Changing a nanobody against ribosomal protein bS6

The starting design is a nanobody that lies across the strands of bS6, a protein of the bacterial small ribosomal subunit. All structures and effects on binding described here are computed predictions, not laboratory measurements.

Target: MRPYELMVLIHPDTEEVKAQVDEISEVIKGLGGEFLKADIWGKRRLAYPVNKQIEGYYALLDFNLEPSKVSEIDRLLKLRDRVLRHLIVRLDEE

Starting nanobody: QVQLVETGGGLVQPGGSLRLSCTASGFTVRYSTMTWYRQAPGKQRELVAVILAPGDDTNYTDSVRGRFTISRDNTKNMVYLQMNSLKPEDTAVYYCNVRRYNSWGQGTQVTVSS

In silico complex, binder last:
């Protein structure tokens, strides 16, 4: 397994942001990953519009996962309506 | 062994500028989400700025947006906070933080006073 950080930008109209983040953590676990923590930074103004939104909730999730499973997280996150954008970064690259 | 050292604080007049530096060791800034926090006397520590890895996506608390700029130099393994148009309410100890390791430096004092 390798260490990853996932940033998700969640639609500003979302009523249960923590529930969305919890569901994403369960996707990670379902792929055999080790979920470590999530931070929800609240609703933030965006530097530029994303899907016509000027605000969004930032959430950051830390986890360990097999590198071969990362593309599946990317695919599954693209299917989630409330996720405006995501970015996955491998933390041990040098 | 994760270590962060903030420098560049000082006394400055309102409207002035300072550039804070954060020297990182024990991890690679390029692949880490880095943040600046500040703590004024008697207040809780608050988020000031964030730069996401490995892109240059940044975000700021509203009170500093347009005045402060977070950046990094991956070659030097450093993070910067350029502070322009400083106001007395910016007076605080400023901390660099790496989120993954929840590691903090000792901080650097910024005082904005006439």
């Amino acid at each position: 397994m390798r260490p990853y950080e996932l940033m998700v930008l969640i639609h500003p109209d979302t009523e249960e942001v923590k529930a969305q983040v919890d569901e994403i953590s369960e996707v990670i676990k379902g792929l055999g990953g080790e979920f470590l923590k999530a931070d929800i930074w609240g609703k933030r103004r965006l530097a530029y519009p994303v899907n016509k939104q000027i605000e969004g909730y930032y959430a950051l999730l830390d986890f360990n996962l097999e590198p071969s499973k990362v593309s599946e997280i990317d695919r599954l996150l693209k299917l989630r309506d409330r996720v405006l954008r995501h970015l996955i970064v491998r933390l041990d690259e040098e | 062994q994760v270590q962060l050292v903030e420098t560049g604080g000082g006394l400055v007049q309102p409207g002035g500028s300072l550039r804070l530096s954060c020297t990182a060791s024990g991890f690679t800034v390029r692949y880490s989400t880095m943040t600046w926090y500040r703590q004024a006397p008697g207040k809780q520590r608050e988020l000031v700025a964030v730069i996401l890895a490995p892109g240059d996506d940044t975000n700021y608390t509203d009170s500093v947006r347009g005045r402060f700029t977070i950046s990094r130099d991956n070659t030097k393994n450093m993070v910067y906070l350029q502070m322009n148009s400083l106001k007395p309410e910016d007076t605080a100890v400023y901390y660099c933080n790496v989120r993954r390791y929840n590691s903090w430096g000792q901080g650097t004092q910024v005082t904005v006073s006439s």

Numbering runs sequentially along each chain, without an antibody scheme. In CDR1, Tyr31 rests on the target's tail at Leu91, Glu93 and Glu94. In CDR2, Leu52 meets target Met7 and Leu60, while CDR3's Arg99 forms salt bridges with target Glu5, Asp39 and Asp62. Each candidate is built from, and compared with, the best design so far, called the parent.

What happens with Tyr31→Ser in CDR1 and Arg100→Gln in CDR3? Predicted binding is weaker, and the parent stays. Tyr31 covers the target's tail in the parent, and Arg100 hydrogen-bonds to target Asn64. The candidate cannot be placed reliably, so its contacts are unknown, and neither change can be singled out.

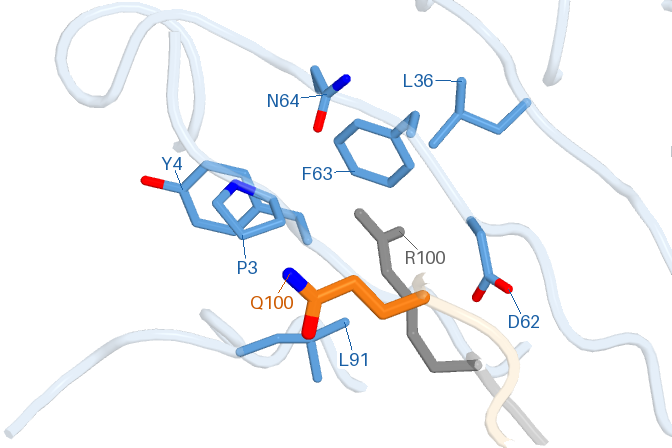
Arg100→Gln is shown near target Asn64 and Leu91, with the old side chain gray, the new one orange and target residues blue. Each close-up shows one of several predicted models, with close polar atoms joined by dashes; a bond that most other predictions lack is treated as absent in the text.

What about Tyr31→Arg alone? Predicted affinity rises, and this candidate becomes the parent. Where tyrosine only leans on the tail, arginine makes a salt bridge with target Glu93 and hydrogen-bonds to its backbone. Binder Arg30 also pairs with target Glu94. Positive charge seems to suit this acidic stretch.

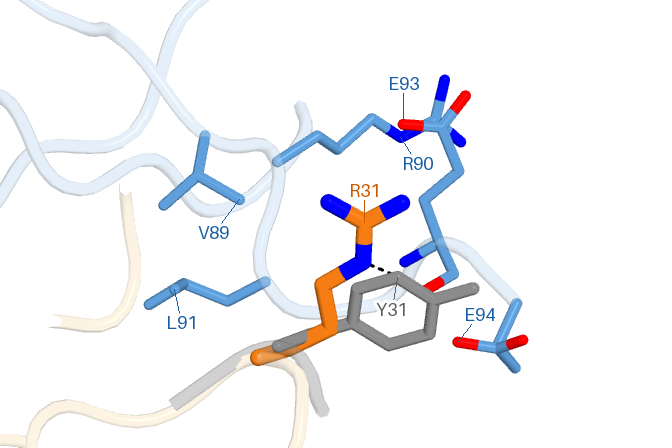
Tyr31→Arg appears beside target Leu91, Glu93 and Glu94.

How do Leu52→Ile in CDR2 and Arg99→Ser in CDR3 fare together? Predicted binding is stronger, and both are carried forward. Ile52 still touches target Met7 and Tyr58 but leaves Trp41 and Leu60. Ser99 gives up three salt bridges and hydrogen-bonds to target Lys37 and Asp62. Removing a positive charge near Lys37 may help, though the two changes cannot be credited separately.

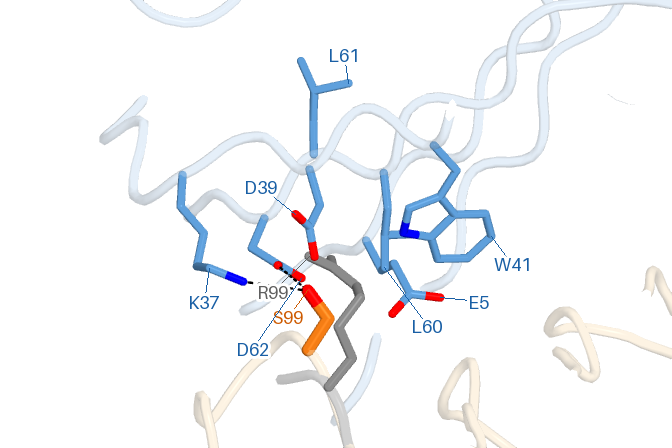
Arg99→Ser is drawn among target Glu5, Lys37, Asp39 and Asp62.

What does Ala53→Val do in CDR2? Predicted affinity falls, so alanine stays. Alanine only grazes target Glu5, Leu87 and Val89. Valine presses against Val89, but hydrogen bonds from binder Thr33's backbone to target Glu5 and from binder Asp57 to target Tyr48 disappear. The added bulk may nudge the loops out of place.

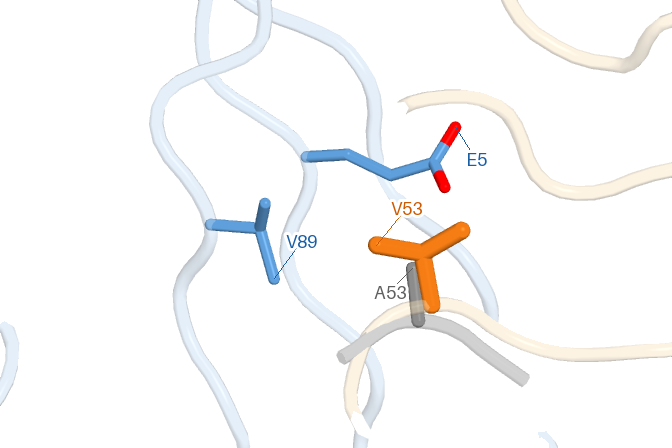
Ala53→Val is shown with target Glu5 and Val89.

And Arg30→Tyr in CDR1? Predicted binding is far weaker, and the change is dropped. Arginine hydrogen-bonds to the backbone of target Glu94, whereas tyrosine finds no lasting contact. A neutral ring appears to be a poor substitute for a flexible, positive side chain beside the acidic tail.

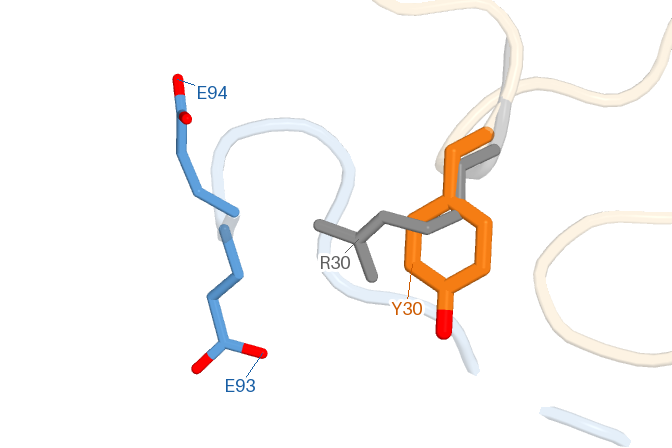
Arg30→Tyr appears near target Glu93 and Glu94.

Does Thr35→Asn, also in CDR1, matter? It lowers predicted affinity and is not kept. Both side chains merely brush target Trp41, so the local contacts do not explain this. The effect may be indirect, since binder Thr33 loses its backbone bond to target Glu5.

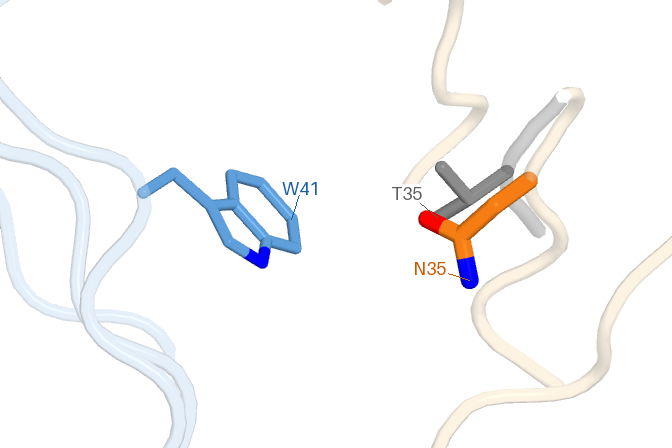
Thr35→Asn is drawn beside target Trp41.

What comes of pairing Ser32→Asp in CDR1 with Arg100→Gln? Predicted affinity falls sharply, and the parent stands. In the parent, Ser32 skims target Glu5 and Leu91, while Arg100 lies against target Pro3, Asp62 and Leu91 and hydrogen-bonds to Asn64 and the Phe63 backbone. Aspartate might repel Glu5, but the candidate has no trustworthy placement, and either change could be responsible.

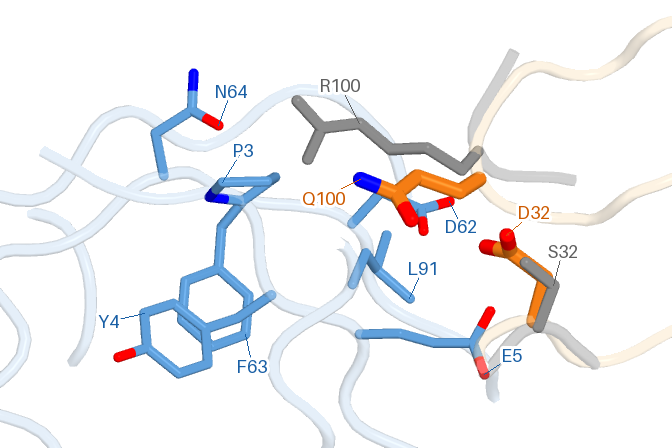
Ser32→Asp and Arg100→Gln are laid onto the parent's pose near target Glu5, Asn64 and Leu91.

How about Ile52→Leu with Asp57→Thr, both in CDR2? The pair weakens predicted binding and is set aside. Leucine keeps target Met7 and trades Tyr58 for Trp41. Threonine holds no steady contact, forfeiting aspartate's salt bridge with target Arg85 and hydrogen bond to Tyr48. The lost charge pair is a plausible cause, though it is not tested alone.

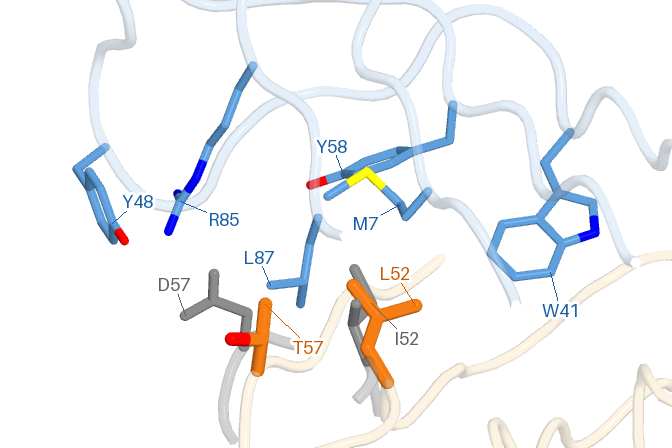
Ile52→Leu and Asp57→Thr are shown with target Met7, Trp41, Tyr48, Tyr58 and Arg85.

Where do Arg31→Trp and Ala53→Val lead? Predicted binding is much weaker, so neither is kept. Tryptophan rests on target Glu94, without arginine's salt bridge to Glu93 or its bond to the Arg90 backbone. Valine again meets target Val89. Because valine alone costs less, tryptophan probably adds to the damage.

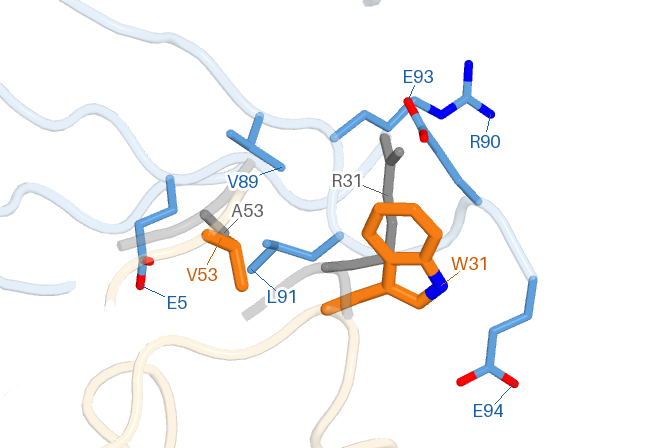
Arg31→Trp and Ala53→Val appear with target Val89, Arg90, Glu93 and Glu94.

What does Thr33→Phe bring to CDR1? It brings a large fall in predicted affinity, and threonine stays. Threonine hydrogen-bonds to target Glu5 through both backbone and side chain, and touches Trp41 and Leu60. Phenylalanine keeps the backbone bond and spreads over target Glu5, Met7, Leu60 and Val89, but has no hydroxyl. Covering a carboxylate while removing its partner is probably costly.

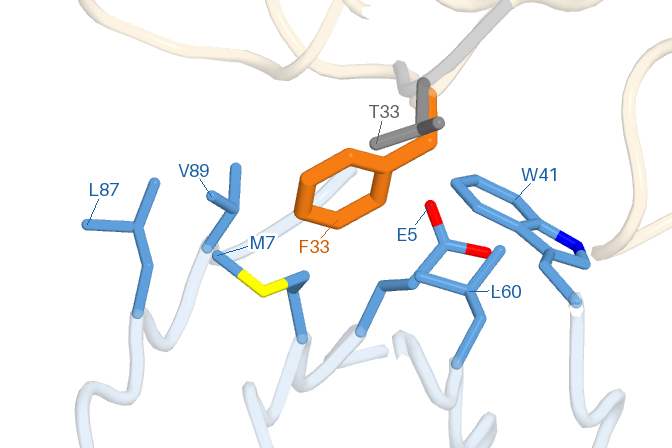
Thr33→Phe is drawn among target Glu5, Met7, Trp41 and Leu60.

How does Pro54→Val in CDR2 compare? Predicted binding is weaker, leaving the parent in place. Proline sits against target Leu87 and Val89, while valine reaches only Val89. Proline's ring may also hold the loop in a useful shape.

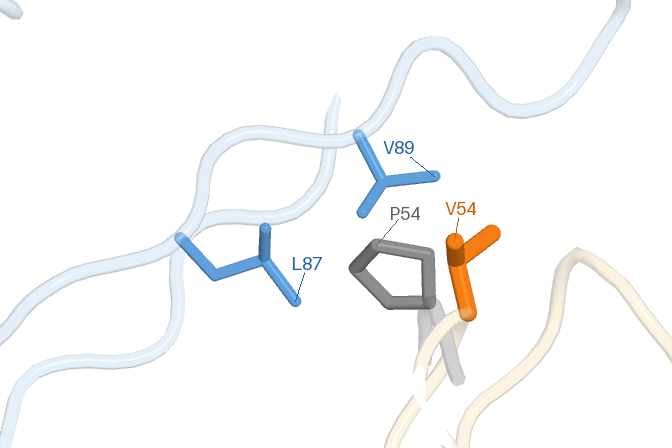
Pro54→Val is shown beside target Leu87 and Val89.

What about Ala53→Gly next door? Predicted affinity rises greatly, making this the new parent. Like alanine, glycine scarcely meets target Glu5, Leu87 and Val89, so its own contacts do not explain the gain. Elsewhere, binder Arg30 gains a hydrogen bond to the backbone of target Glu93, and both CDR1 arginines settle against the tail, although binder Asp57 loses its bond to target Tyr48. Given the result with valine, less bulk or more backbone freedom may let the loops seat better.

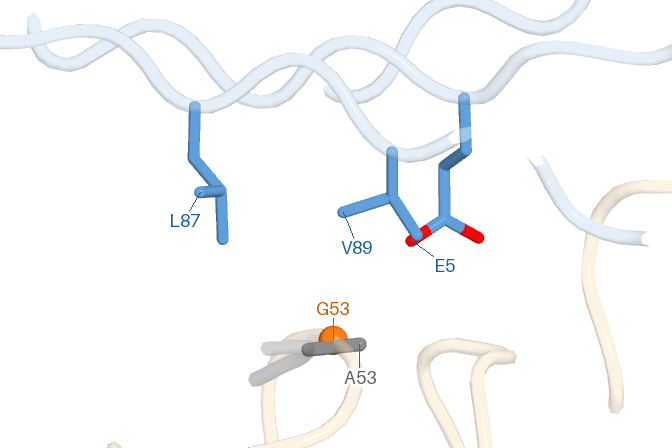
Ala53→Gly appears with target Glu5, Leu87 and Val89.

What follows from Arg100→Tyr in CDR3? Predicted binding is about the same, and the parent keeps arginine. Tyrosine preserves the contacts with target Pro3, Asp62 and Leu91 and the hydrogen bond to Asn64, losing the Phe63 backbone bond but reaching Leu36. Positive charge therefore seems dispensable here.

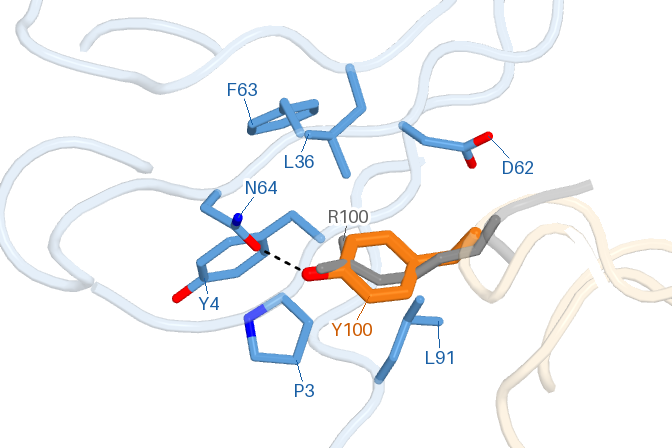
Arg100→Tyr is drawn among target Pro3, Leu36, Asp62 and Asn64.

And Ser32→Leu in CDR1? Predicted affinity falls, so serine remains. Leucine turns serine's light touch on target Leu91 into a firm one, but binder Arg31 loses its own contact there, and binder Arg30 loses its bonds to the tail's backbone. The larger side chain may displace its neighbours.

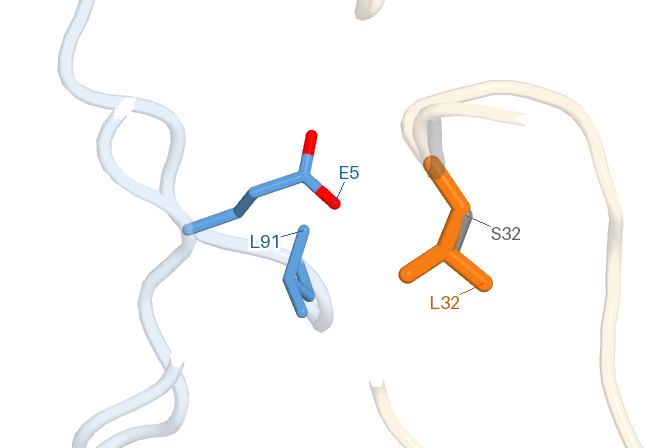
Ser32→Leu is shown near target Glu5 and Leu91.

What is the effect of Arg31→His? Predicted binding weakens greatly, and the change is discarded. Histidine still lies against target Val89, Leu91 and Glu93, and bonds to the backbone of Glu93 instead of Arg90. The salt bridge goes, however, as does binder Arg30's hold on the tail. Shorter and mostly neutral, histidine probably lacks the reach and charge needed.

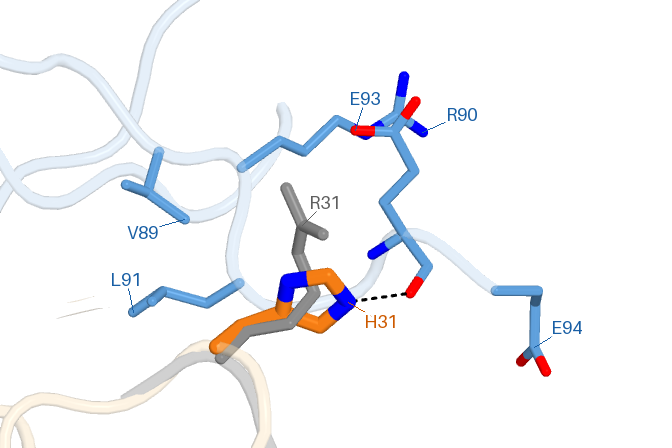
Arg31→His appears beside target Val89, Arg90, Leu91 and Glu93.

How does the same swap fare one position earlier, as Arg30→His? Predicted affinity falls, and arginine stays. Arginine hydrogen-bonds to the backbones of target Glu93 and Glu94, which histidine hardly reaches. As with tyrosine here, a ring seems unable to do the same job.

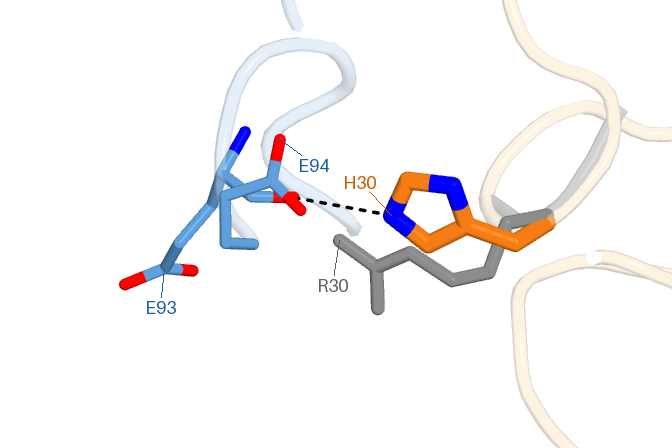
Arg30→His is drawn with target Glu93 and Glu94.

What about Pro54→Trp in CDR2 with Ser99→Gly in CDR3? Predicted binding is far weaker, and both are dropped. Tryptophan adds target Leu87 to proline's contact with Val89. Glycine retains the backbone bond to target Lys37 but loses serine's hydrogen bond to target Asp62 and contact with Leu60. Both changes could loosen their loops, and their effects cannot be separated.

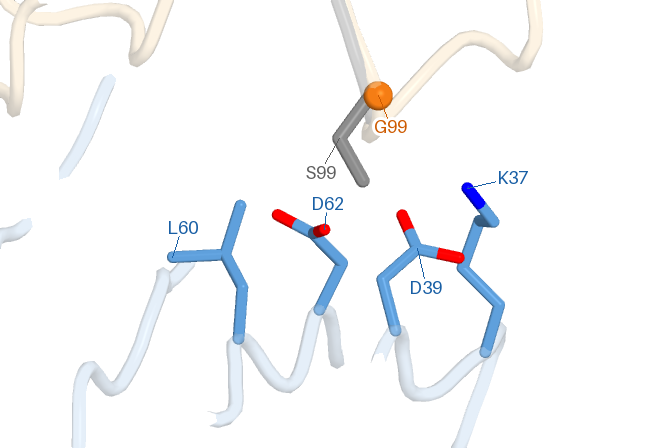
Ser99→Gly is shown among target Lys37, Leu60 and Asp62.

The best design overall carries Tyr31→Arg, Leu52→Ile, Ala53→Gly and Arg99→Ser. Its interface is modelled with confidence, and its predicted binding is far stronger than the starting design's.

Final nanobody: QVQLVETGGGLVQPGGSLRLSCTASGFTVRRSTMTWYRQAPGKQRELVAVIIGPGDDTNYTDSVRGRFTISRDNTKNMVYLQMNSLKPEDTAVYYCNVSRYNSWGQGTQVTVSS

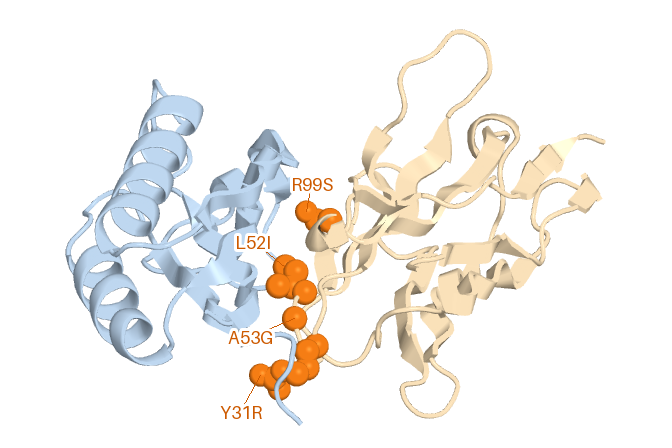
The final complex is shown with the target pale blue, the binder pale orange and the side chains that differ from the start as orange spheres.

So what does this target want from a binder? The predictions favor arginines at binder positions 30 and 31 to hold the acidic tail, and a small hydroxyl-bearing residue at 33 to meet target Glu5. In CDR2 they favor glycine at 53 and proline at 54, alongside a hydrophobic residue at 52 against target Met7 and, less certainly, aspartate at 57 facing target Arg85. In CDR3, serine at 99 fits between target Lys37 and Asp62, though it is never tested alone, and position 100 accepts arginine or tyrosine, both large and able to bond to target Asn64.

The predictions disfavor rings at binder positions 30, 31 and 33, extra bulk at 32 and 53, and asparagine at 35. On this surface, a new hydrophobic contact seldom appears to repay the hydrogen bonds it disturbs.